Researcher: The target is a STAS domain-containing protein from Thalassotalea euphylliae: MSTSSAILNVAHGKFQLAIEDDILSIVLRGEANEQSAAKYIDCVATQVNKLSHKPFGILIDTSGFRGATPGAFEVSNRYNKQLLNMPSFAGKAVVCSPSTSAIYNISVAQQQHAQQQVEQGLQKQFNDTASASQWLRQQIIERY

The starting binder is an antibody Fv: VH: QVQLQQSGAELVRPGTSVKISCKASGYNLTYAFIGWVKQRPGHGLEWIGDILLKTGYENYNEKFKGKATLTADTSSSTAYMQLSSLTSEDSAVYFCATEYRGNDYWGQGTTLTVSS VL: DIQMTQSSSSFSVSLGDRTTITCKASEDVYGMVAWFQQKPGNAPRLLISGADNLQTGVPSRFSGSGSGKDYTLSITSLQTEDVATYYCQQYFDYPRTFGGGTKLEIK

In silico complex, binder last:
């Protein structure tokens, strides 16, 4: 498999995308607004469309994430609900530090679709990338 | 190969209910969503809703809540759509469909005729 | 609901010519657009997903493009087997919605 990666800078925040072993890895940095969230969804949806021929996972590293406006969460949640309906989507692993876990959990609790992903075993939190990747690889195998 | 087989055509009276089946085969579709689409002559395509075979998790077009009820039998890989309180507006061809590895697969369609 | 508008209900096109079918969404759908082909008596067939991803087994004369609210399906070198009705669909948000369809006919 060829290695591929993308780095995209947005007006109010930074994110990086990379693909390895059918996992789309995302690093979030800074704050997001509606404009930066739209760019983020464009980039993510493009990569997901390329991955969706096989089971795939998403790994999100939120250690540098500082929050988002309500409009940014709205755009993201509309897209995230669609992931529940993608049969090749195996799950989303969220890597948090202790301090960002609380911020992320509060944000998730405000949004019904994110709660549904957790309840269906499609989303899980981790303290490190290695554990997150291991879980995703197992989820991918179960979709085969 | 992935196949979706729907139950046969139905001729029913107004005010009754009908249940259309969609049996999936060809590989493990446990994690698949089975979607349902309505097509009346001259009216194009309308998405009714979908259901996850593994858990029975449902999504509905609000327009069809109360009209359509989706269920699934995971052990037989079969999805069902029940249409209630039938009127002539419910006369249509109904398709089930699923997606596997980026390709779509459709049932053959079930023609429903609601006639007094 | 996100409305998908196909401005033409039908086109008449000569064999071998290029044609373009357009679809406009009532709000941004972020490239989450599919195109379906349907021939009389048959179920729809997916041609394009993600606005521009050609499905396996679909002839290369089909292509898709677009962003934001505006999406197109193009057919180059039209063949007799391309006579069908074509539907766009957005799948960015619920409910998934189809355009009204565009019937493609040969002159």
């Amino acid at each position: 498999m060829s290695t591929s990666s993308a780095i995209l800078n947005v007006a109010h925040g930074k994110f990086q995308l990379a693909i390895e072993d059918d996992i789309l890895s995302i690093v979030l940095r800074g704050e997001a607004n509606e404009q930066s969230a739209a760019k983020y969804i464009d980039c993510v949806a493009t990569q997901v469309n390329k991955l969706s021929h096989k089971p795939f996972g998403i790994l999100i590293d939120t250690s540098g994430f500082r929050g988002a406006t309500p409009g940014a969460f709205e755009v993201s949640n509309r897209y995230n609900k669609q992931l529940l309906n993608m049969p090749s989507f195996a799950g989303k692993a969220v890597v948090c530090s202790p301090s960002t876990s609380a911020i992320y959990n509060i944000s998730v609790a405000q949004q019904q679709h994110a709660q549904q992903q957790v309840e269906q075993g499609l989303q899980k939190q981790f303290n490190d990338t290695a554990s997150a990747s291991q879980w995703l690889r197992q989820q991918i195998i179960e979709r085969y | 190969q992935v196949q979706l087989q729907q139950s046969g055509a139905e001729l029913v009276r107004p005010g009754t209910s009908v249940k259309i089946s969609c049996k999936a085969s060809g590989y493990n579709l446990t994690y698949a969503f089975i979607g349902w689409v309505k097509q009346r002559p001259g009216h194009g395509l309308e998405w009714i809703g979908d259901i996850l075979l593994k858990t029975g998790y449902e999504n509905y077009n609000e327009k069809f809540k109360g009209k359509a009820t989706l269920t699934a039998d995971t052990s037989s890989s079969t999805a069902y759509m029940q249409l209630s309180s039938l009127t002539s507006e419910d006369s249509a061809v109904y398709f089930c469909a699923t997606e596997y590895r980026g390709n779509d697969y459709w049932g053959q369609g079930t023609t429903l005729t609601v006639s007094s | 609901d996100i409305q998908m508008t196909q401005s033409s209900s039908s086109f008449s096109v000569s064999l071998g010519d290029r044609t373009t079918i357009t679809c406009k969404a009532s709000e941004d759908v972020y490239g989450m657009v599919a195109w379906f082909q349907q021939k009389p008596g048959n179920a729809p067939r997916l041609l394009i997903s993600g606005a521009d991803n050609l499905q396996t087994g679909v002839p290369s004369r089909f292509s898709g493009s677009g962003s934001g609210k505006d999406y197109t399906l193009s057919i180059t070198s039209l063949q007799t087997e391309d006579v069908a009705t074509y539907y766009c669909q957005q799948y960015f948000d619920y409910p998934r919605t189809f355009g009204g369809g565009t019937k493609l006919e040969i002159k």

Where do they meet?

Modeller: Call the heavy chain HC and the light chain LC, each numbered sequentially. The LC lies against helical target residues, including R78, Y79 and Q82, while the HC covers target L84, N85, P87 and R143. Every structure and binding verdict here comes from computation, not measurement.

Researcher: Take the best design so far as the reference. Does HC T55N make a worse binder than the start?

Modeller: No, it is predicted to bind better and becomes the reference. Neither side chain at this CDR-H2 position holds a steady target contact. Elsewhere, LC M32 gains packing against target A45, and the LC Y91 backbone hydrogen-bonds to target Q82, so the benefit may be indirect.

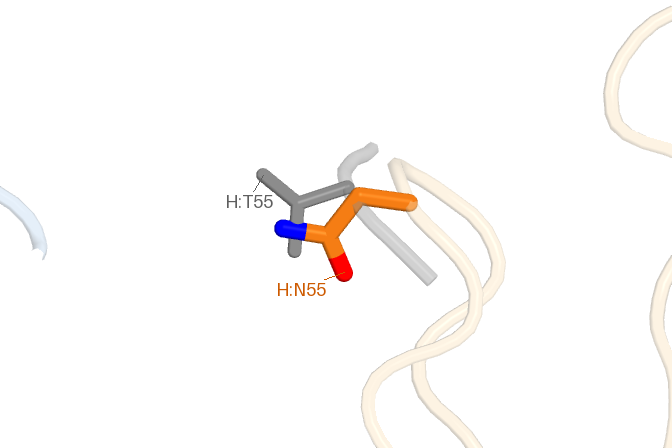
HC T55N, with the old side chain gray and the new one orange; target residues, otherwise blue, are too distant to appear. Only one of the repeated predictions is pictured each time, with dashes for its possible hydrogen bonds; the text counts only contacts that most of the models share.

Researcher: Is HC F33P+E99R a neutral change?

Modeller: No, it is predicted to be highly detrimental. In the reference, HC F33 in CDR-H1 rests against target N85, and HC E99 in CDR-H3 grazes target P87. The variant has no reliable pose. Losing the aromatic ring or reversing the charge could each be responsible.

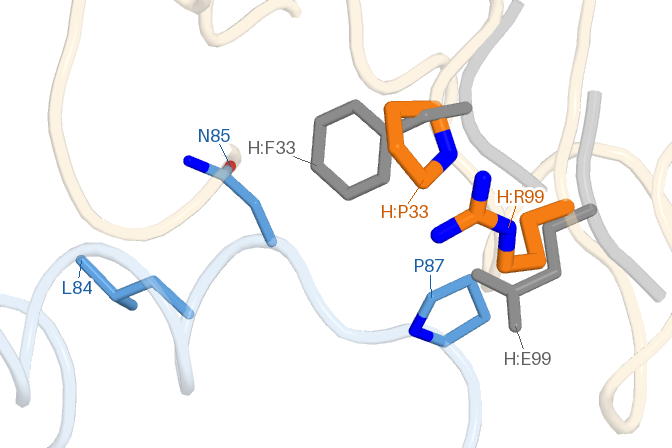
HC F33P+E99R overlaid on the reference pose, with target L84, N85 and P87.

Researcher: Does HC G102Y leave binding unchanged?

Modeller: No, predicted binding falls sharply. This CDR-H3 glycine just reaches target S52 and H53, and with tyrosine the binder cannot be placed confidently. There may be no room for a ring.

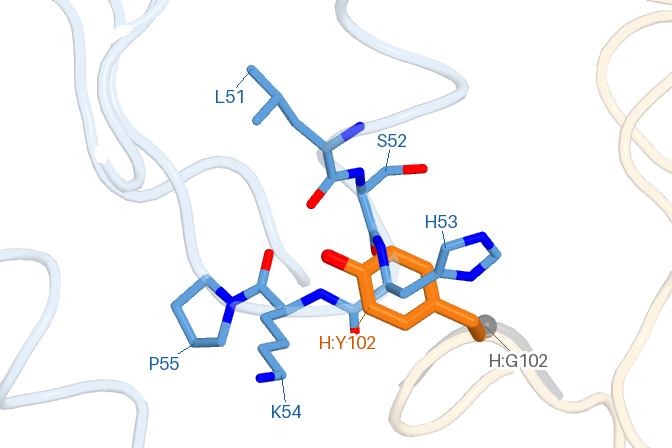
HC G102Y overlaid on the reference pose, with target L51 through P55.

Researcher: Could HC G102H boost affinity?

Modeller: No, it is expected to reduce binding greatly, again without a dependable pose. A smaller, more polar ring also fares poorly beside target S52 and H53, suggesting a need for glycine's size or backbone freedom.

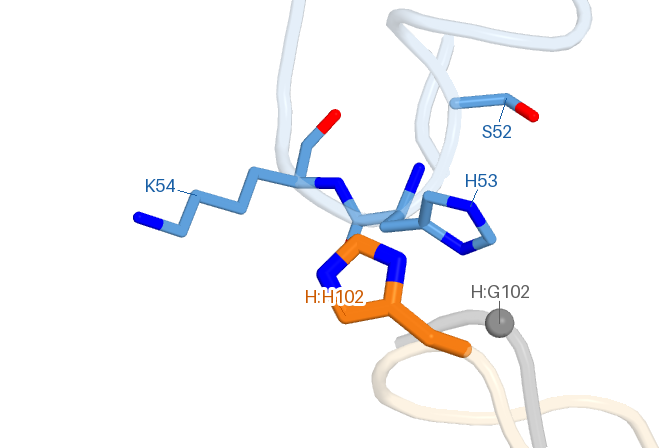
HC G102H overlaid on the reference pose, with target S52, H53 and K54.

Researcher: Does HC Y57R + LC N53R improve binding, or is it a liability?

Modeller: It improves predicted binding, and both swaps join the reference. In CDR-H2, HC Y57 only brushes the target, whereas arginine lies against target L84 and hydrogen-bonds to its backbone and to target N85. Its long stem and hydrogen-donating tip seem suited to this mixed surface. In CDR-L2, LC R53 extends a light contact with target N49 to S52 and H53.

Meanwhile, HC Y31 and N55 gain hydrogen bonds to target E142 and Q120 respectively, and HC F33 settles against target P87, though the LC Y91 bond disappears. Neither swap can be credited alone.

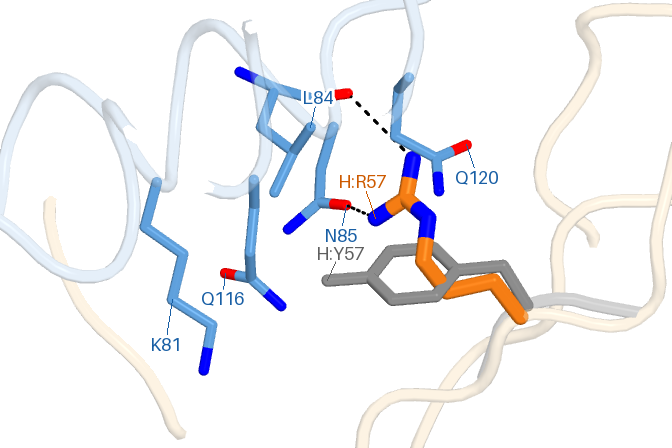
HC Y57R with target K81, L84, N85, Q116 and Q120.

Researcher: Is the binder worse than the reference after LC R96F?

Modeller: Yes, far worse in the prediction. This CDR-L3 arginine skims target Q82, phenylalanine makes no lasting contact, and HC R57 gains a hydrogen bond to target Q120. Those changes do not explain so large a loss.

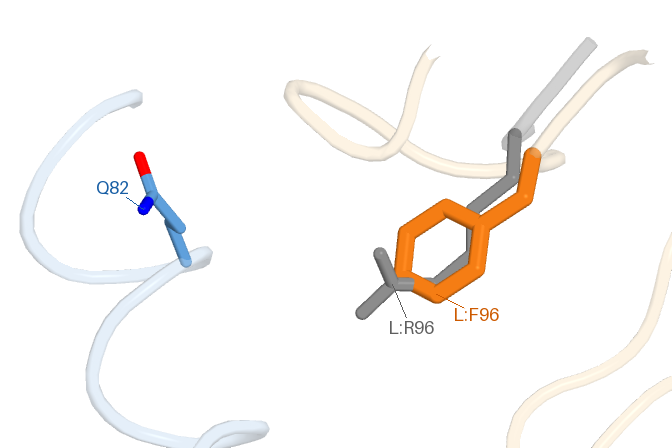
LC R96F with target Q82.

Researcher: Is HC F33E+G102I neutral for binding?

Modeller: No, it is computed to be very damaging, with no trustworthy pose. It removes the ring that meets target N85 and P87 and puts a branched side chain where glycine borders target H53. Either could hurt.

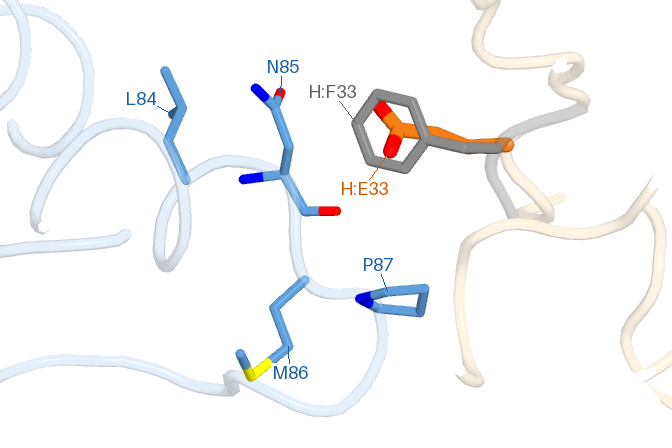
HC F33E overlaid on the reference pose, with target L84 through P87.

Researcher: Does binding stay the same with HC N59M?

Modeller: No, modelled binding drops steeply and the pose becomes uncertain. This CDR-H2 asparagine makes only glancing contact with target K81 and N85. A longer, nonpolar side chain may fit poorly among those polar neighbours.

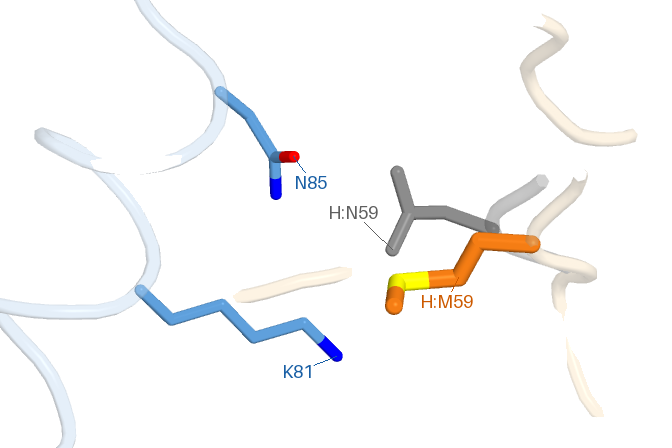
HC N59M overlaid on the reference pose, with target K81 and N85.

Researcher: Could HC F33R strengthen binding?

Modeller: No, it is expected to weaken binding severely, and no convincing pose emerges. This swap isolates the position, suggesting that a flat, uncharged ring fits against target N85 and P87 better than a flexible, charged chain.

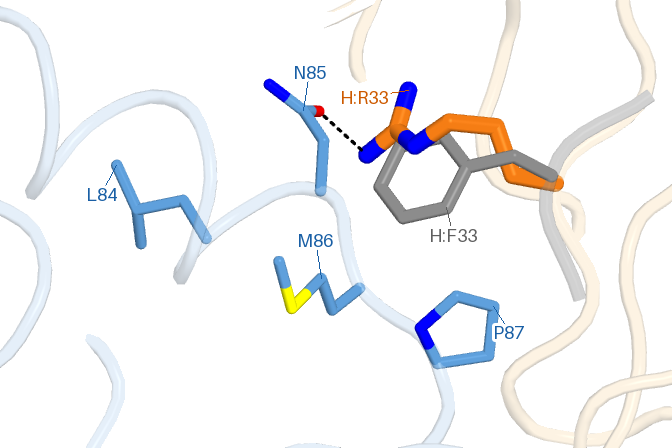
HC F33R with target L84 through P87.

Researcher: Is LC D93E an improvement or a liability?

Modeller: A predicted improvement, so it is carried forward. This CDR-L3 position keeps its salt bridge to target R78 and adds packing against target Q82. Glutamate's extra methylene plausibly supplies reach while preserving the charge.

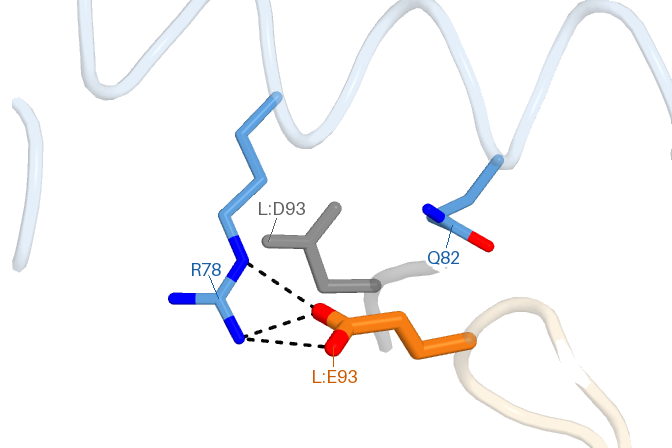
LC D93E with target R78 and Q82.

Researcher: Does HC N59F make a worse binder than the reference?

Modeller: Yes, it is predicted to be much worse, with no secure pose. In the current reference, HC N59 hydrogen-bonds to target N85, which a phenylalanine side chain cannot do. As with methionine, nonpolar bulk seems unwelcome.

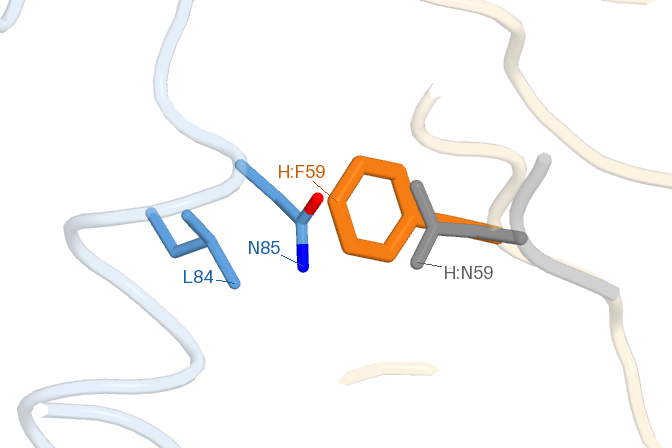
HC N59F overlaid on the reference pose, with target L84 and N85.

Researcher: Is HC N28Y+G102S + LC G50S+E93Y a neutral change?

Modeller: No, it is strongly detrimental in the model, and the pose is unresolved. In the reference, HC N28 hydrogen-bonds to the target backbone at E142 and Y144, and HC G102 bonds backbone to backbone with target H53. LC G50 grazes target N49, and LC E93 pairs with target R78. Tyrosine cannot keep that salt bridge, but any of the swaps might contribute.

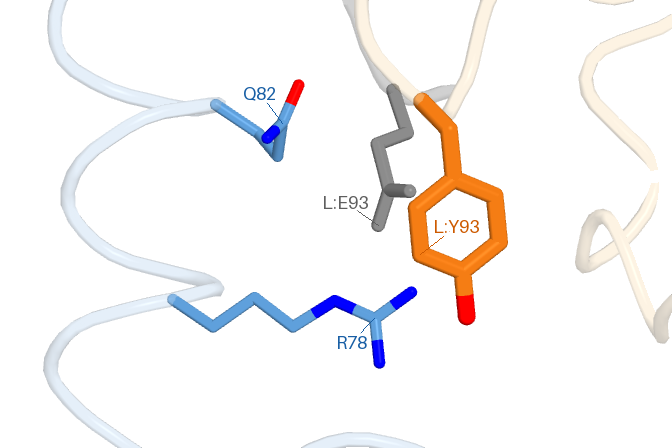
LC E93Y overlaid on the reference pose, with target R78 and Q82.

Researcher: Does HC G56L+Y100K+R101H + LC G31L leave binding unchanged?

Modeller: No, predicted binding goes up, and all four swaps enter the reference. HC H101 keeps arginine's packing against target Y144 and adds target P55. LC L31 lies against target N49, replacing glycine's backbone hydrogen bond. HC position 56 has no stable contact before or after, and HC K100 loses tyrosine's faint touch on target Y144.

LC Y30 trades its packing and hydrogen bond with target D42 for packing against target I41 and Y79. HC N59 loses its bond to target N85, and LC D28 comes near the like-charged target D42. Better packing may outweigh those costs, though the swaps' effects cannot be separated.

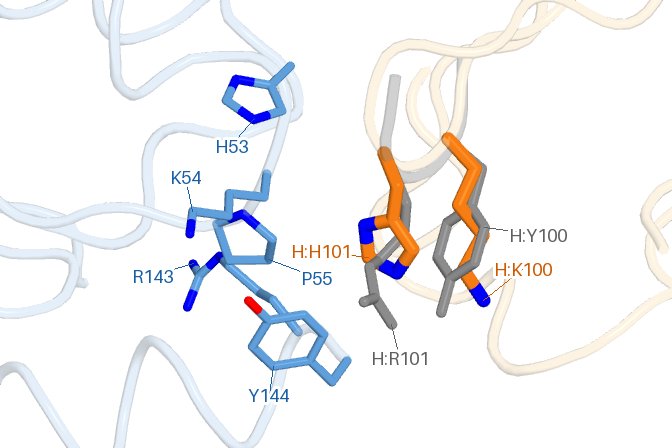
HC Y100K+R101H with target H53, K54, P55, R143 and Y144.

Researcher: Could HC R57G+N59L raise affinity?

Modeller: No, computed binding is far weaker, with no reliable placement. Glycine removes the side chain that engages target L84 and N85, while leucine replaces a polar residue lightly touching that same N85. Both plausibly matter.

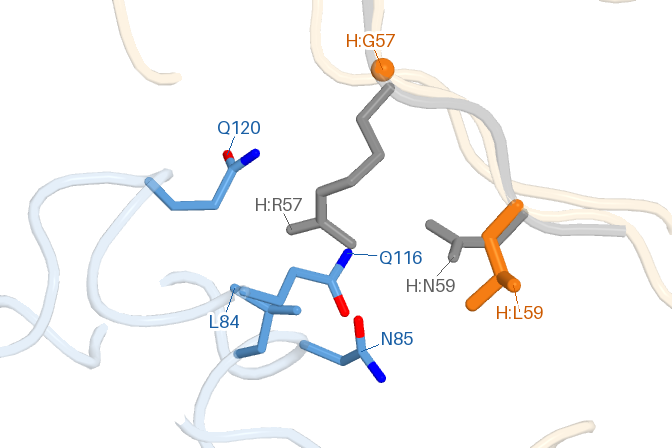
HC R57G+N59L overlaid on the reference pose, with target L84, N85, Q116 and Q120.

Researcher: Does LC E27D help binding or harm it?

Modeller: Neither; predicted binding is about the same, so the reference keeps glutamate. The shorter CDR-L1 acid retains the salt bridge to target R78. The LC D28 backbone gains a hydrogen bond to that arginine, without evident benefit.

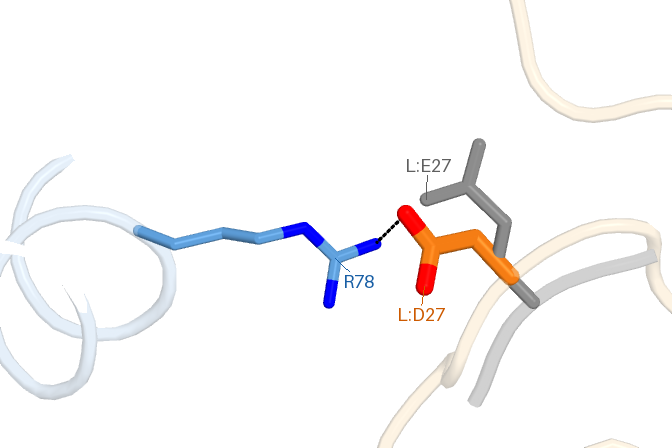
LC E27D with target R78.

Researcher: Which design is best overall?

Modeller: The one with HC T55N+G56L+Y57R+Y100K+R101H and LC G31L+N53R+D93E. It has a confident pose and is predicted to bind far better than the start: VH: QVQLQQSGAELVRPGTSVKISCKASGYNLTYAFIGWVKQRPGHGLEWIGDILLKNLRENYNEKFKGKATLTADTSSSTAYMQLSSLTSEDSAVYFCATEKHGNDYWGQGTTLTVSS VL: DIQMTQSSSSFSVSLGDRTTITCKASEDVYLMVAWFQQKPGNAPRLLISGADRLQTGVPSRFSGSGSGKDYTLSITSLQTEDVATYYCQQYFEYPRTFGGGTKLEIK

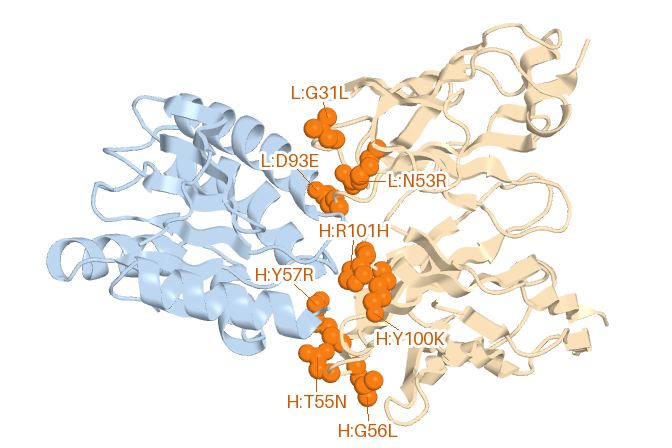
The final complex, with the target pale blue, the binder pale orange and side chains that differ from the start as orange spheres.

Researcher: What does this target want from a binder?

Modeller: The predictions favor acids facing target R78: either length at LC 27, and glutamate at LC 93. Nearby, the aromatic LC Y30 and F92 cover target Y79. Around target L84, N85 and P87, they favor phenylalanine at HC 33, a small polar asparagine at HC 59, and arginine at LC 96, which bonds to the target N85 backbone in the final design. Asparagine is preferred at HC 55, where it ends up bonding to target Q120, and glycine at HC 102, against target H53.

Hydrogen-bonding arginines at HC 57 and LC 53, and packing from HC H101 and LC L31, also carry the modelled interface, though their support comes from combined swaps. The predictions argue against bulk at HC 102, nonpolar replacements at HC 59, charge at HC 33 and phenylalanine at LC 96.